The target is ribosomal protein L7Ae from Clostridium: MNNKFYNFLNITRKSGNVLIGYNKCEDAIKHGKMKLVMMTEDLSQNSKDKFTKYCYDRDITIIRDMDKEELNAYLCSKEIKIIGITDENMSNKLLDLWRTTNN

The starting antibody Fv, numbered sequentially along each chain: VH: EVQLLESGGGLVQPGGSLRLSCAASGFTIYNYTMSWVRQAPGKGLEWVSAILFGGDSTYYADSVKGRFTISRDNSKNTLYLQMNSLRDEDTAVYYCAKDVQVIGSHSLRDWGQGTLVTVSS VL: DIQMTQSPSSLSASVGDRVTITCQASQDIGKFVNWYQQRPGKAPKLLIFEASFLRTGVPSRFSGSGSGTDFTFTISSLQPEDIATYYCQQSKSYPLTFGQGTKLEIK

Structure prediction before any mutation:
Amino acid sequence: MNNKFYNFLNITRKSGNVLIGYNKCEDAIKHGKMKLVMMTEDLSQNSKDKFTKYCYDRDITIIRDMDKEELNAYLCSKEIKIIGITDENMSNKLLDLWRTTNN
Amino acid sequence: EVQLLESGGGLVQPGGSLRLSCAASGFTIYNYTMSWVRQAPGKGLEWVSAILFGGDSTYYADSVKGRFTISRDNSKNTLYLQMNSLRDEDTAVYYCAKDVQVIGSHSLRDWGQGTLVTVSS
Amino acid sequence: DIQMTQSPSSLSASVGDRVTITCQASQDIGKFVNWYQQRPGKAPKLLIFEASFLRTGVPSRFSGSGSGTDFTFTISSLQPEDIATYYCQQSKSYPLTFGQGTKLEIK
Repeated sequence: MNNKFYNFLNITRKSGNVLIGYNKCEDAIKHGKMKLVMMTEDLSQNSKDKFTKYCYDRDITIIRDMDKEELNAYLCSKEIKIIGITDENMSNKLLDLWRTTNN
Repeated sequence: EVQLLESGGGLVQPGGSLRLSCAASGFTIYNYTMSWVRQAPGKGLEWVSAILFGGDSTYYADSVKGRFTISRDNSKNTLYLQMNSLRDEDTAVYYCAKDVQVIGSHSLRDWGQGTLVTVSS
Repeated sequence: DIQMTQSPSSLSASVGDRVTITCQASQDIGKFVNWYQQRPGKAPKLLIFEASFLRTGVPSRFSGSGSGTDFTFTISSLQPEDIATYYCQQSKSYPLTFGQGTKLEIK
């Protein structure tokens, strides 16, 4: 479906620029290192609201409705609900690929 | 700190043209959805146009379709609104606004001070 | 297009009063409504996004609620500096649309 996006996400992960999970993402946001947050549709509403507020306040881009099955298939996991991208150039590329697929 | 500075407003006759500029600082304009919003004297807010982050996709209010063109120059970090075939009802203060990047939501977080366009004979 | 109907169009209240402004969308927009404050001669300022998220730096006397088609904006204890016109805006889809505004005055 969104092969170019997920292929580049894997490149970003292999380069060490993907943070996985609630605590790592929250920490990176609070220390000003986060560039892009992506969460699955099934993340709890309390967590979605918390990260939405964090990202809004800090002008960090957030995608809140990632398909759980696709994301976890590409990351070889079953339990990932939130990831973050700390590299500006890679986050911009991911956003560009996201836009062109979802427009 | 995000700053938006509109310019290019003025007095123009009906049928005339004007180009508004919005100089942006504190962020890279290409990475954000940008909008123009106008307000006629003593009236409410009316969204006019948007250009989406990361590309050239554009949207327009029906009242301005075919007459106005939104664009940006990424090398100058500047948003534009080309206004053609101006009418009396286009008289308004025009605001430049930066959208938040909460994907799927269109919240106008940062606004410029506005520039006045007056269309009269 | 989504129409936003805002009530009342004007309101006069005393300092300390609870003020309530409502907005109704012409179709279900989930919680995708924003609230803006515009002081005379100034650009609008976003106070609340997605119905209930209070922007950091906005006083806690401001709040928002609702989902679907009916939305409420509340000032719990009106202050003199709250004199402004308030607008709701649906944030779900283009064209973005605003309510007609509520002019708030101190009695």

All structures and binding effects described here are predicted by computation, and none has been measured.

Round 1 makes the swaps H:G55→E + L:E50→Q + L:T56→S (H: and L: mark the binder's heavy and light chains, and target residues have no prefix). H:G55 grazes R99, L:E50 forms a salt bridge with R64, and L:T56 hydrogen-bonds to K53 and D57. The set is predicted to destabilize the complex greatly, so the starting design remains the incumbent, the best so far. No reliable pose emerges. Losing the charge opposite R64 is one plausible cause.

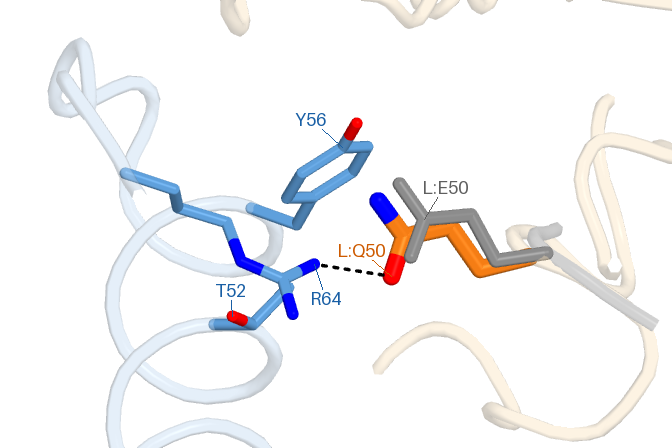
L:E50→Q near T52, Y56 and R64, with the old side chain gray, the new one orange and target residues blue. These views use one predicted model apiece and draw its polar contacts as dashes; the text counts only contacts that most of the models share.

Round 2 tries H:F53→D + H:Q101→L + L:F53→K. H:F53 rests on L95 and R99, H:Q101 lies against T61 and pairs backbones with I62, and L:F53 covers D49, T52 and K53. Severe destabilization is predicted. The variant cannot be placed with confidence, perhaps because charges replace rings that pack against the target's helices.

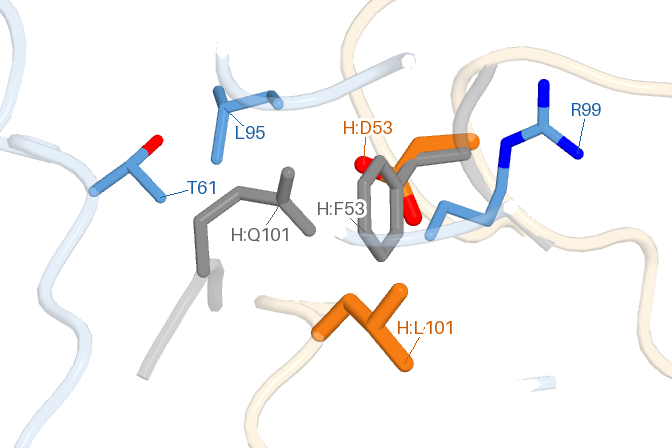
H:Q101→L and H:F53→D overlaid on the incumbent's pose, with T61, L95 and R99.

Round 3 pairs H:N31→D + H:F53→W. H:N31 only brushes N92, while H:F53 supplements its packing with a backbone hydrogen bond to R99. The pair is predicted to destabilize the complex strongly. H:D31 finds no lasting partner, and H:W53 keeps the packing but loses the bond, possibly because its larger ring displaces the loop.

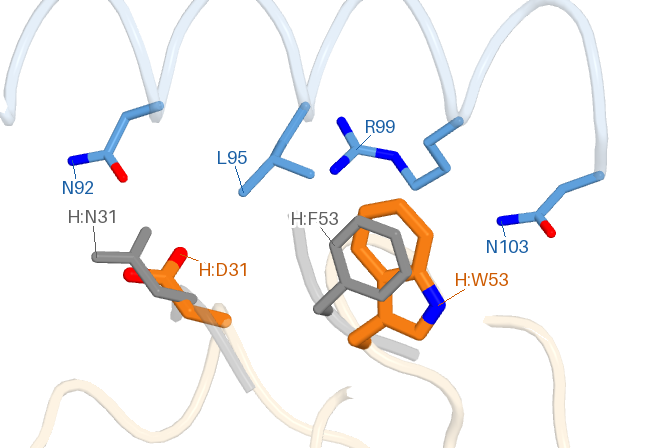
H:F53→W and H:N31→D with N92, L95, R99 and N103.

Round 4 tests H:Y30→R + H:N31→R, where the tyrosine skims D96 and R99 and the asparagine skims N92. These swaps are predicted to stabilize the complex, and the variant becomes the incumbent. H:R30 forms a salt bridge with D96, and H:R31 hydrogen-bonds to S91, N92 and the K35 backbone, although H:R109 loses its bond to the D57 backbone. Long, positive side chains seem to reach polar groups that the old ones left unused.

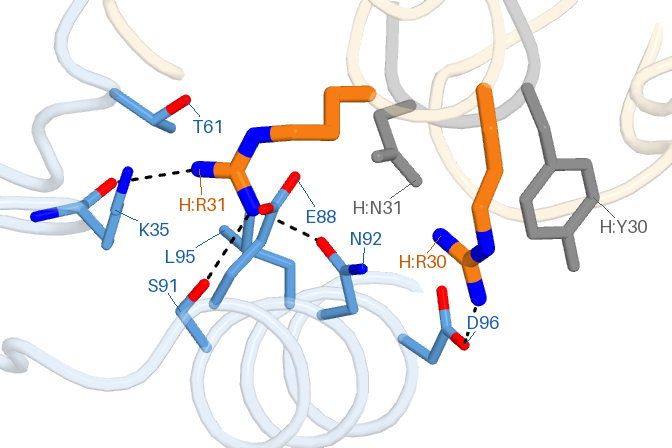
H:N31→R and H:Y30→R with K35, S91, N92 and D96.

Round 5 introduces H:R109→Y + L:F49→Y. Both old residues lie against Y56, and H:R109 also pairs with the charge of D59. The prediction is a destabilized complex. Both tyrosines still meet Y56, but the D59 salt bridge goes, as does the contact of L:L46 with Y56. New contacts from H:S107 to Y56 apparently do not compensate.

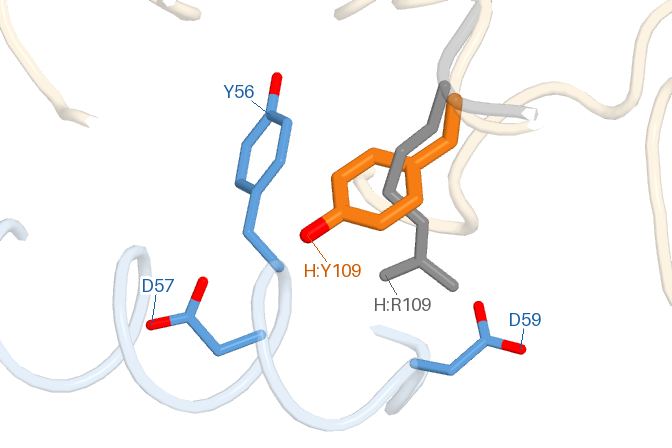
H:R109→Y beside Y56, D57 and D59.

Round 6 combines H:S57→H + H:R109→W + L:L54→F. H:S57 hardly reaches R99, H:R109 engages Y56 and D59, and the L:L54 backbone bonds to K53. Together they are predicted to destabilize the complex sharply. H:H57 gains a hydrogen bond to R99, H:W109 leans on Y56, and the L:F54 backbone bonds to Y56 instead. D59 loses its salt bridges to both H:R109 and H:K98, which may outweigh the gains.

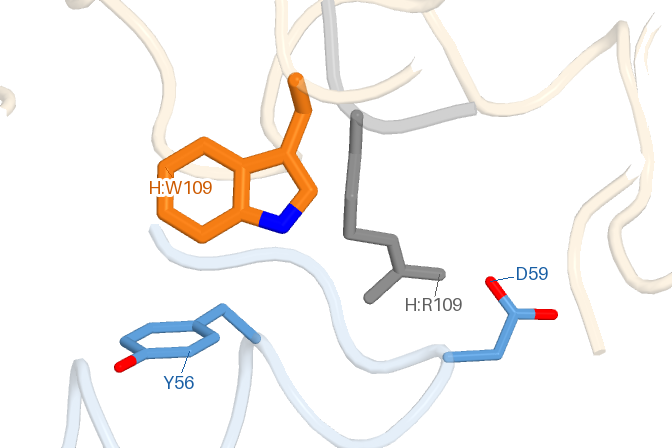
H:R109→W beside Y56 and D59.

Round 7 applies H:Y32→N + H:G54→D + L:F49→G. H:Y32 lies against D59 and bonds to its backbone, H:G54 sits at the edge of D96 and R99, and L:F49 presses on Y56. A large destabilization is predicted. H:N32 and L:G49 scarcely reach the old partners, H:D54 has no stable contact, and H:F53 loses its backbone bond to R99. Smaller side chains probably leave gaps, and an acid near D96 may add to the cost.

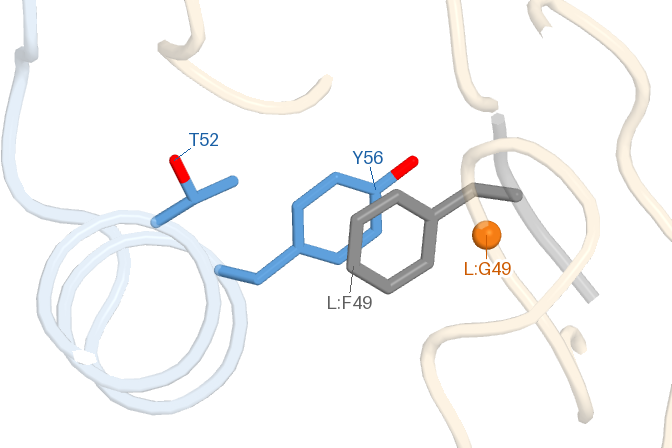
L:F49→G with T52 and Y56.

Round 8 is the single swap H:V102→A, at a valine nestled against I62 and R64. Predicted stability is essentially unchanged, and the incumbent stays. The alanine only grazes those residues, and H:I103 stops packing against I62, while H:S107 settles against Y56. The valine's extra bulk appears dispensable.

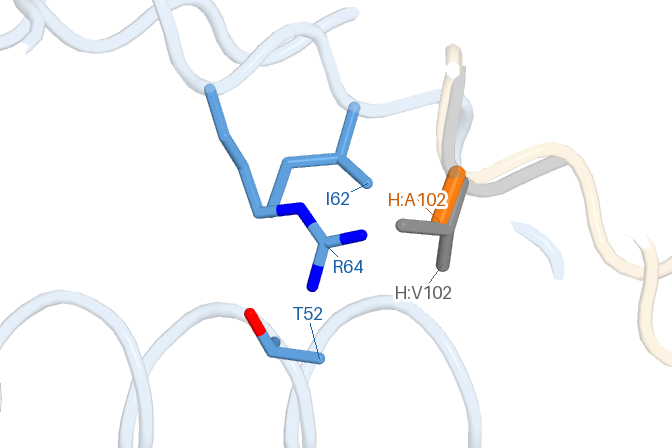
H:V102→A with T52, I62 and R64.

Round 9 brings H:R30→N + H:K98→L + L:F49→Y. H:R30 and H:K98 form salt bridges with D96 and D59 respectively, and L:F49 contacts Y56. The combination is predicted to destabilize the complex. L:Y49 stays on Y56, but H:N30 and H:L98 hold nothing steadily, and H:R109 parts from D59. Removing positive charges is a likely cause, even though H:R31 now pairs with D59 and L:R55 with D57.

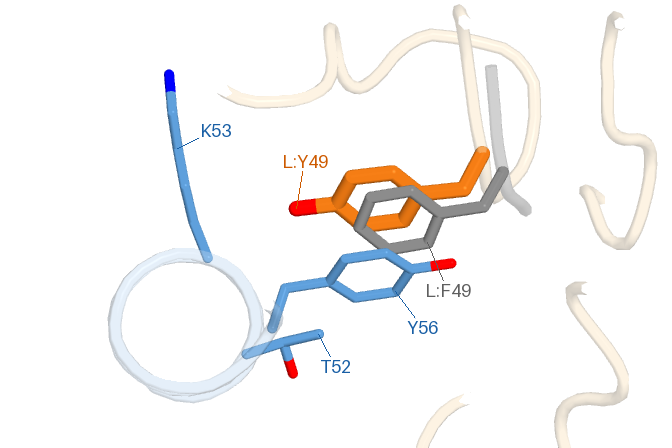
L:F49→Y with T52, K53 and Y56.

Round 10 tries H:F53→L + H:I103→D. H:F53 sits on L95 and R99, while H:I103 lies along T61, I62 and I63 and pairs backbones with I62. The complex is predicted to be about as stable as before, so neither swap is kept. H:L53 preserves both the packing and the backbone bond to R99. H:D103 turns to R64, forming a salt bridge but approaching the like charge of D65, and the loop's backbone pairing with I62 is lost. Gains and losses may cancel.

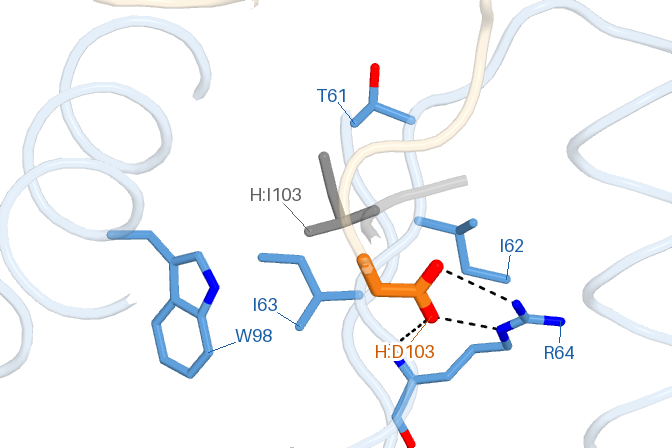
H:I103→D with T61, I62, I63 and R64.

Round 11 makes H:Y32→R + H:R109→K + L:R55→S. Beforehand, H:Y32 contacts D59, H:R109 spans Y56 and D59, and L:R55 rests on Y56. This set is predicted to stabilize the complex and is carried forward. H:R32 retains the bond to the D59 backbone and adds a salt bridge to its side chain. H:K109 gives up D59, but both it and L:S55 pack against and hydrogen-bond to Y56. Better polar pairing around these target residues may explain the gain.

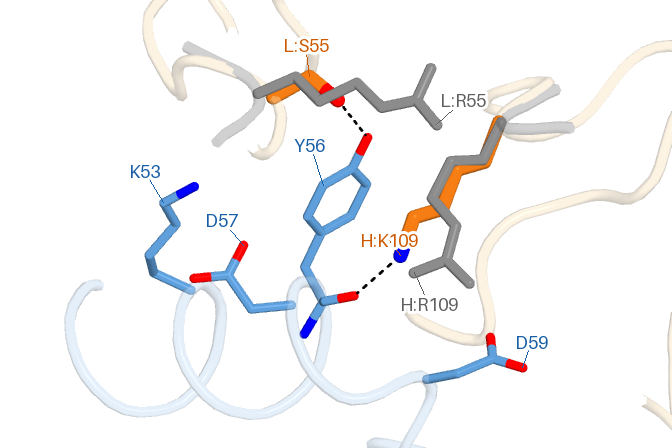
H:R109→K and L:R55→S with K53, Y56, D57 and D59.

Round 12 tests H:R32→I + L:F49→Q + L:F53→G. H:R32 holds D59, L:F49 meets T52 and Y56, and L:F53 covers D49, T52 and K53. The swaps are predicted to destabilize the complex heavily. H:I32 and L:Q49 make only glancing contact, and L:G53 makes none that lasts. The loss of both aromatic packing and a charge pair probably accounts for this.

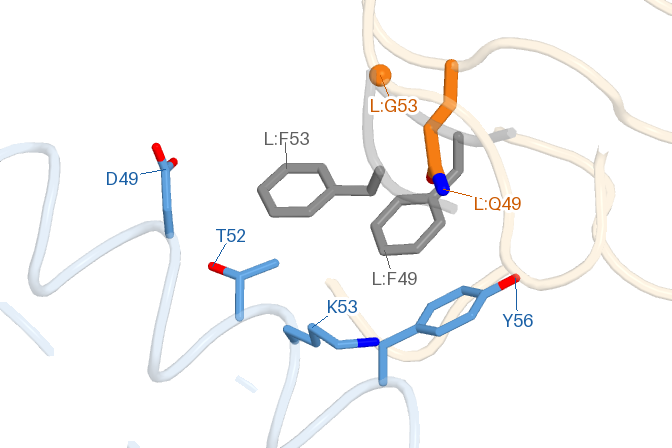
L:F53→G and L:F49→Q with D49, T52, K53 and Y56.

Round 13 introduces H:S57→K + L:F53→W + L:T56→V. H:S57 skims R99, L:F53 lies over D49, T52 and K53, and L:T56 hydrogen-bonds to D57. Destabilization is predicted. H:K57 merely brushes R99 and N103, L:W53 covers the same patch as before, and L:V56 touches Y56 and D57 without the hydrogen bond. That missing bond, or a lysine near positive R99, could be responsible.

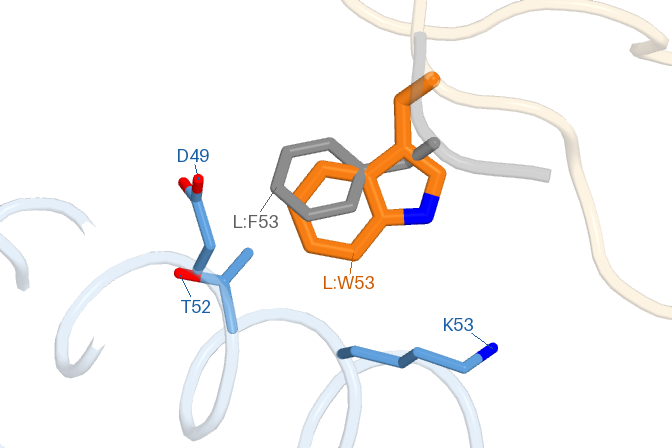
L:F53→W with D49, T52 and K53.

Round 14 is the reversion L:S55→R, at a serine that packs against and hydrogen-bonds to Y56. It is predicted to leave stability about the same, and the incumbent keeps its serine. The arginine packs without the bond, while L:T56 regains its bond to K53. This suggests that the gain in round 11 owes more to the heavy-chain swaps.

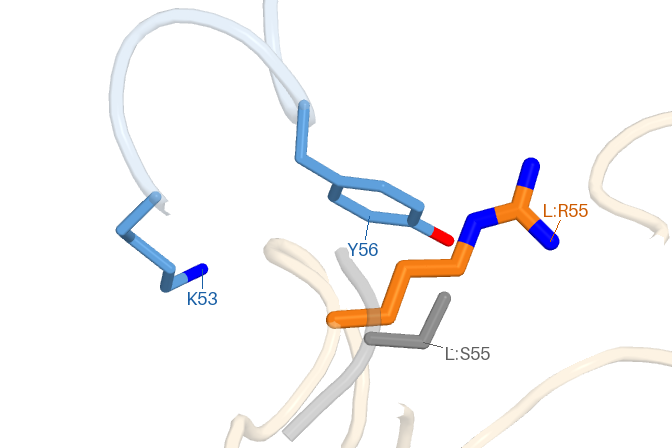
L:S55→R with K53 and Y56.

Round 15 combines H:G55→S + H:Q101→R + H:K109→R. H:G55 grazes R99, H:Q101 bonds to T61 and the I62 backbone, and H:K109 engages Y56. No real shift in stability is predicted, and the incumbent stands. H:S55 now rests on R99, and H:R109 mirrors the lysine's contacts. H:R101 keeps the glutamine's bonds while adding contact with I60 and a salt bridge to D59. Since D59 already has positive partners, another may add little.

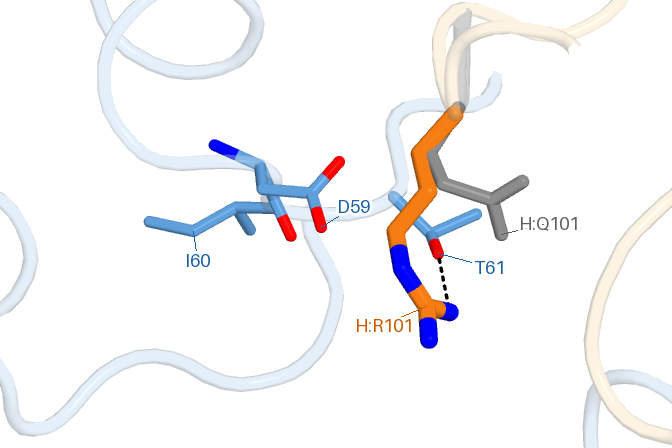
H:Q101→R with D59, I60 and T61.

Round 16 pairs H:G54→W + L:F32→E. The H:G54 backbone bonds to R99, and L:F32 only just reaches R64. The pair is predicted to destabilize the complex. H:W54 packs against R99, but neither it nor H:F53 keeps a backbone bond there, and H:R31 loses its bonds to N92. L:E32 remains peripheral. The heavy-chain loop may need glycine to hold its backbone close to R99.

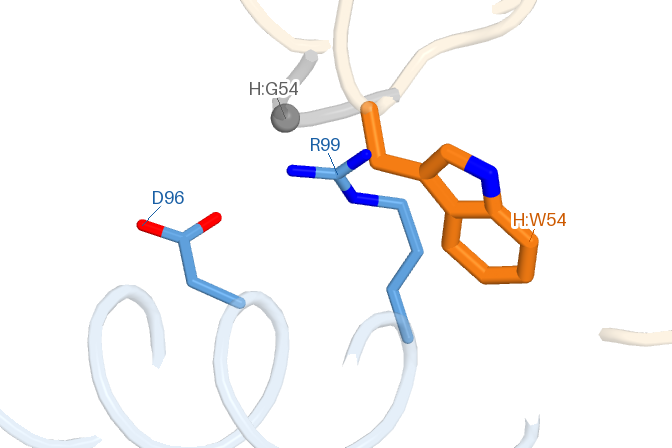
H:G54→W with D96 and R99.

Round 17 applies H:R31→N + H:F53→Y + H:K109→Y. H:R31 bonds to N92 and pairs with D96, H:F53 sits on L95 and R99, and H:K109 packs against Y56 and bonds to its backbone. The complex is predicted to be destabilized. H:Y53 reproduces the old contacts, but H:N31 hardly reaches N92, and H:Y109 keeps only the packing. The lost polar contacts and positive charges are the likelier cause.

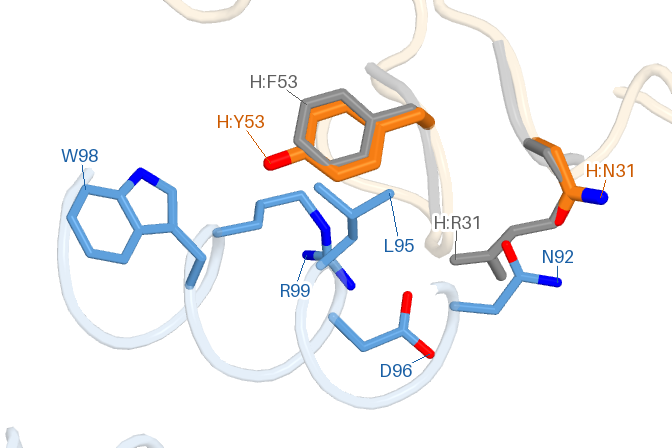
H:F53→Y and H:R31→N with N92, L95, D96 and R99.

Round 18 is H:V100→A alone, at a valine lying against Y56. The swap is predicted to stabilize the complex and enters the incumbent. Alanine still touches Y56, while H:R31 loses its D96 salt bridge and its bond to the N92 backbone. The contacts do not explain the gain, though relief of crowding around Y56 is possible.

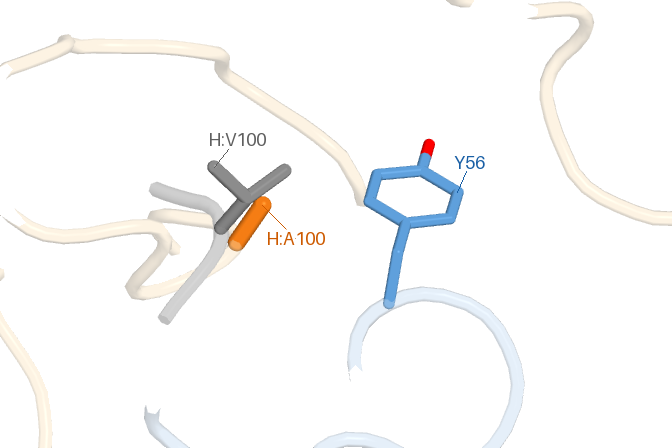
H:V100→A beside Y56.

The best design overall carries H:Y30→R + H:N31→R + H:Y32→R + H:V100→A + H:R109→K + L:R55→S. It is predicted to form a far more stable complex than the starting design, and its interface is modelled with confidence.

Its sequence is: VH: EVQLLESGGGLVQPGGSLRLSCAASGFTIRRRTMSWVRQAPGKGLEWVSAILFGGDSTYYADSVKGRFTISRDNSKNTLYLQMNSLRDEDTAVYYCAKDAQVIGSHSLKDWGQGTLVTVSS VL: DIQMTQSPSSLSASVGDRVTITCQASQDIGKFVNWYQQRPGKAPKLLIFEASFLSTGVPSRFSGSGSGTDFTFTISSLQPEDIATYYCQQSKSYPLTFGQGTKLEIK

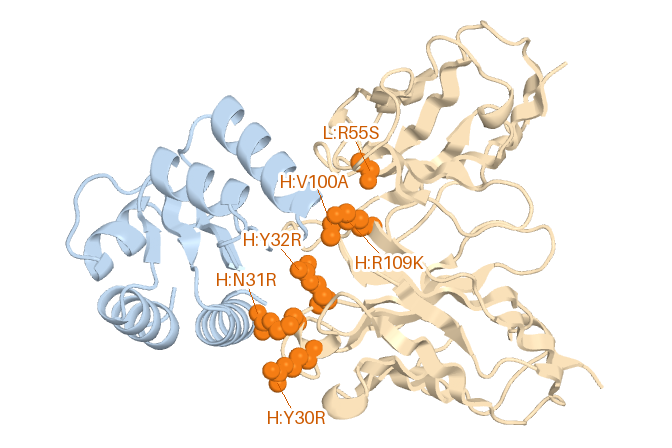
The whole final complex, with the target pale blue, the binder pale orange and side chains that differ from the start as orange spheres.

The predictions favor long, positive side chains facing D59, N92 and D96, supplied here by H:R30, H:R31, H:R32, H:K98 and H:K109. Their individual shares are uncertain, because none is swapped alone and the D96 salt bridges do not persist in the final model. Around Y56 and its helix, the predictions favor aromatic rings at L:F49 and L:F53, a small side chain at H:A100, and a hydroxyl at L:T56 for D57. At L95 and R99, they favor a moderately sized hydrophobic residue such as H:F53, followed by H:G54, so that the backbone can bond to R99. The stretch from H:Q101 to H:I103 pairs with the I62 backbone but appears more tolerant of change, while acidic L:E50 meets R64.

The changes to avoid, all inferred from combined swaps, are stripping the light-chain rings, replacing H:K109 with an aromatic, adding bulk or an acid at H:G54, putting tryptophan or aspartate at H:F53, and neutralizing the charges that face D59, R64 and D96.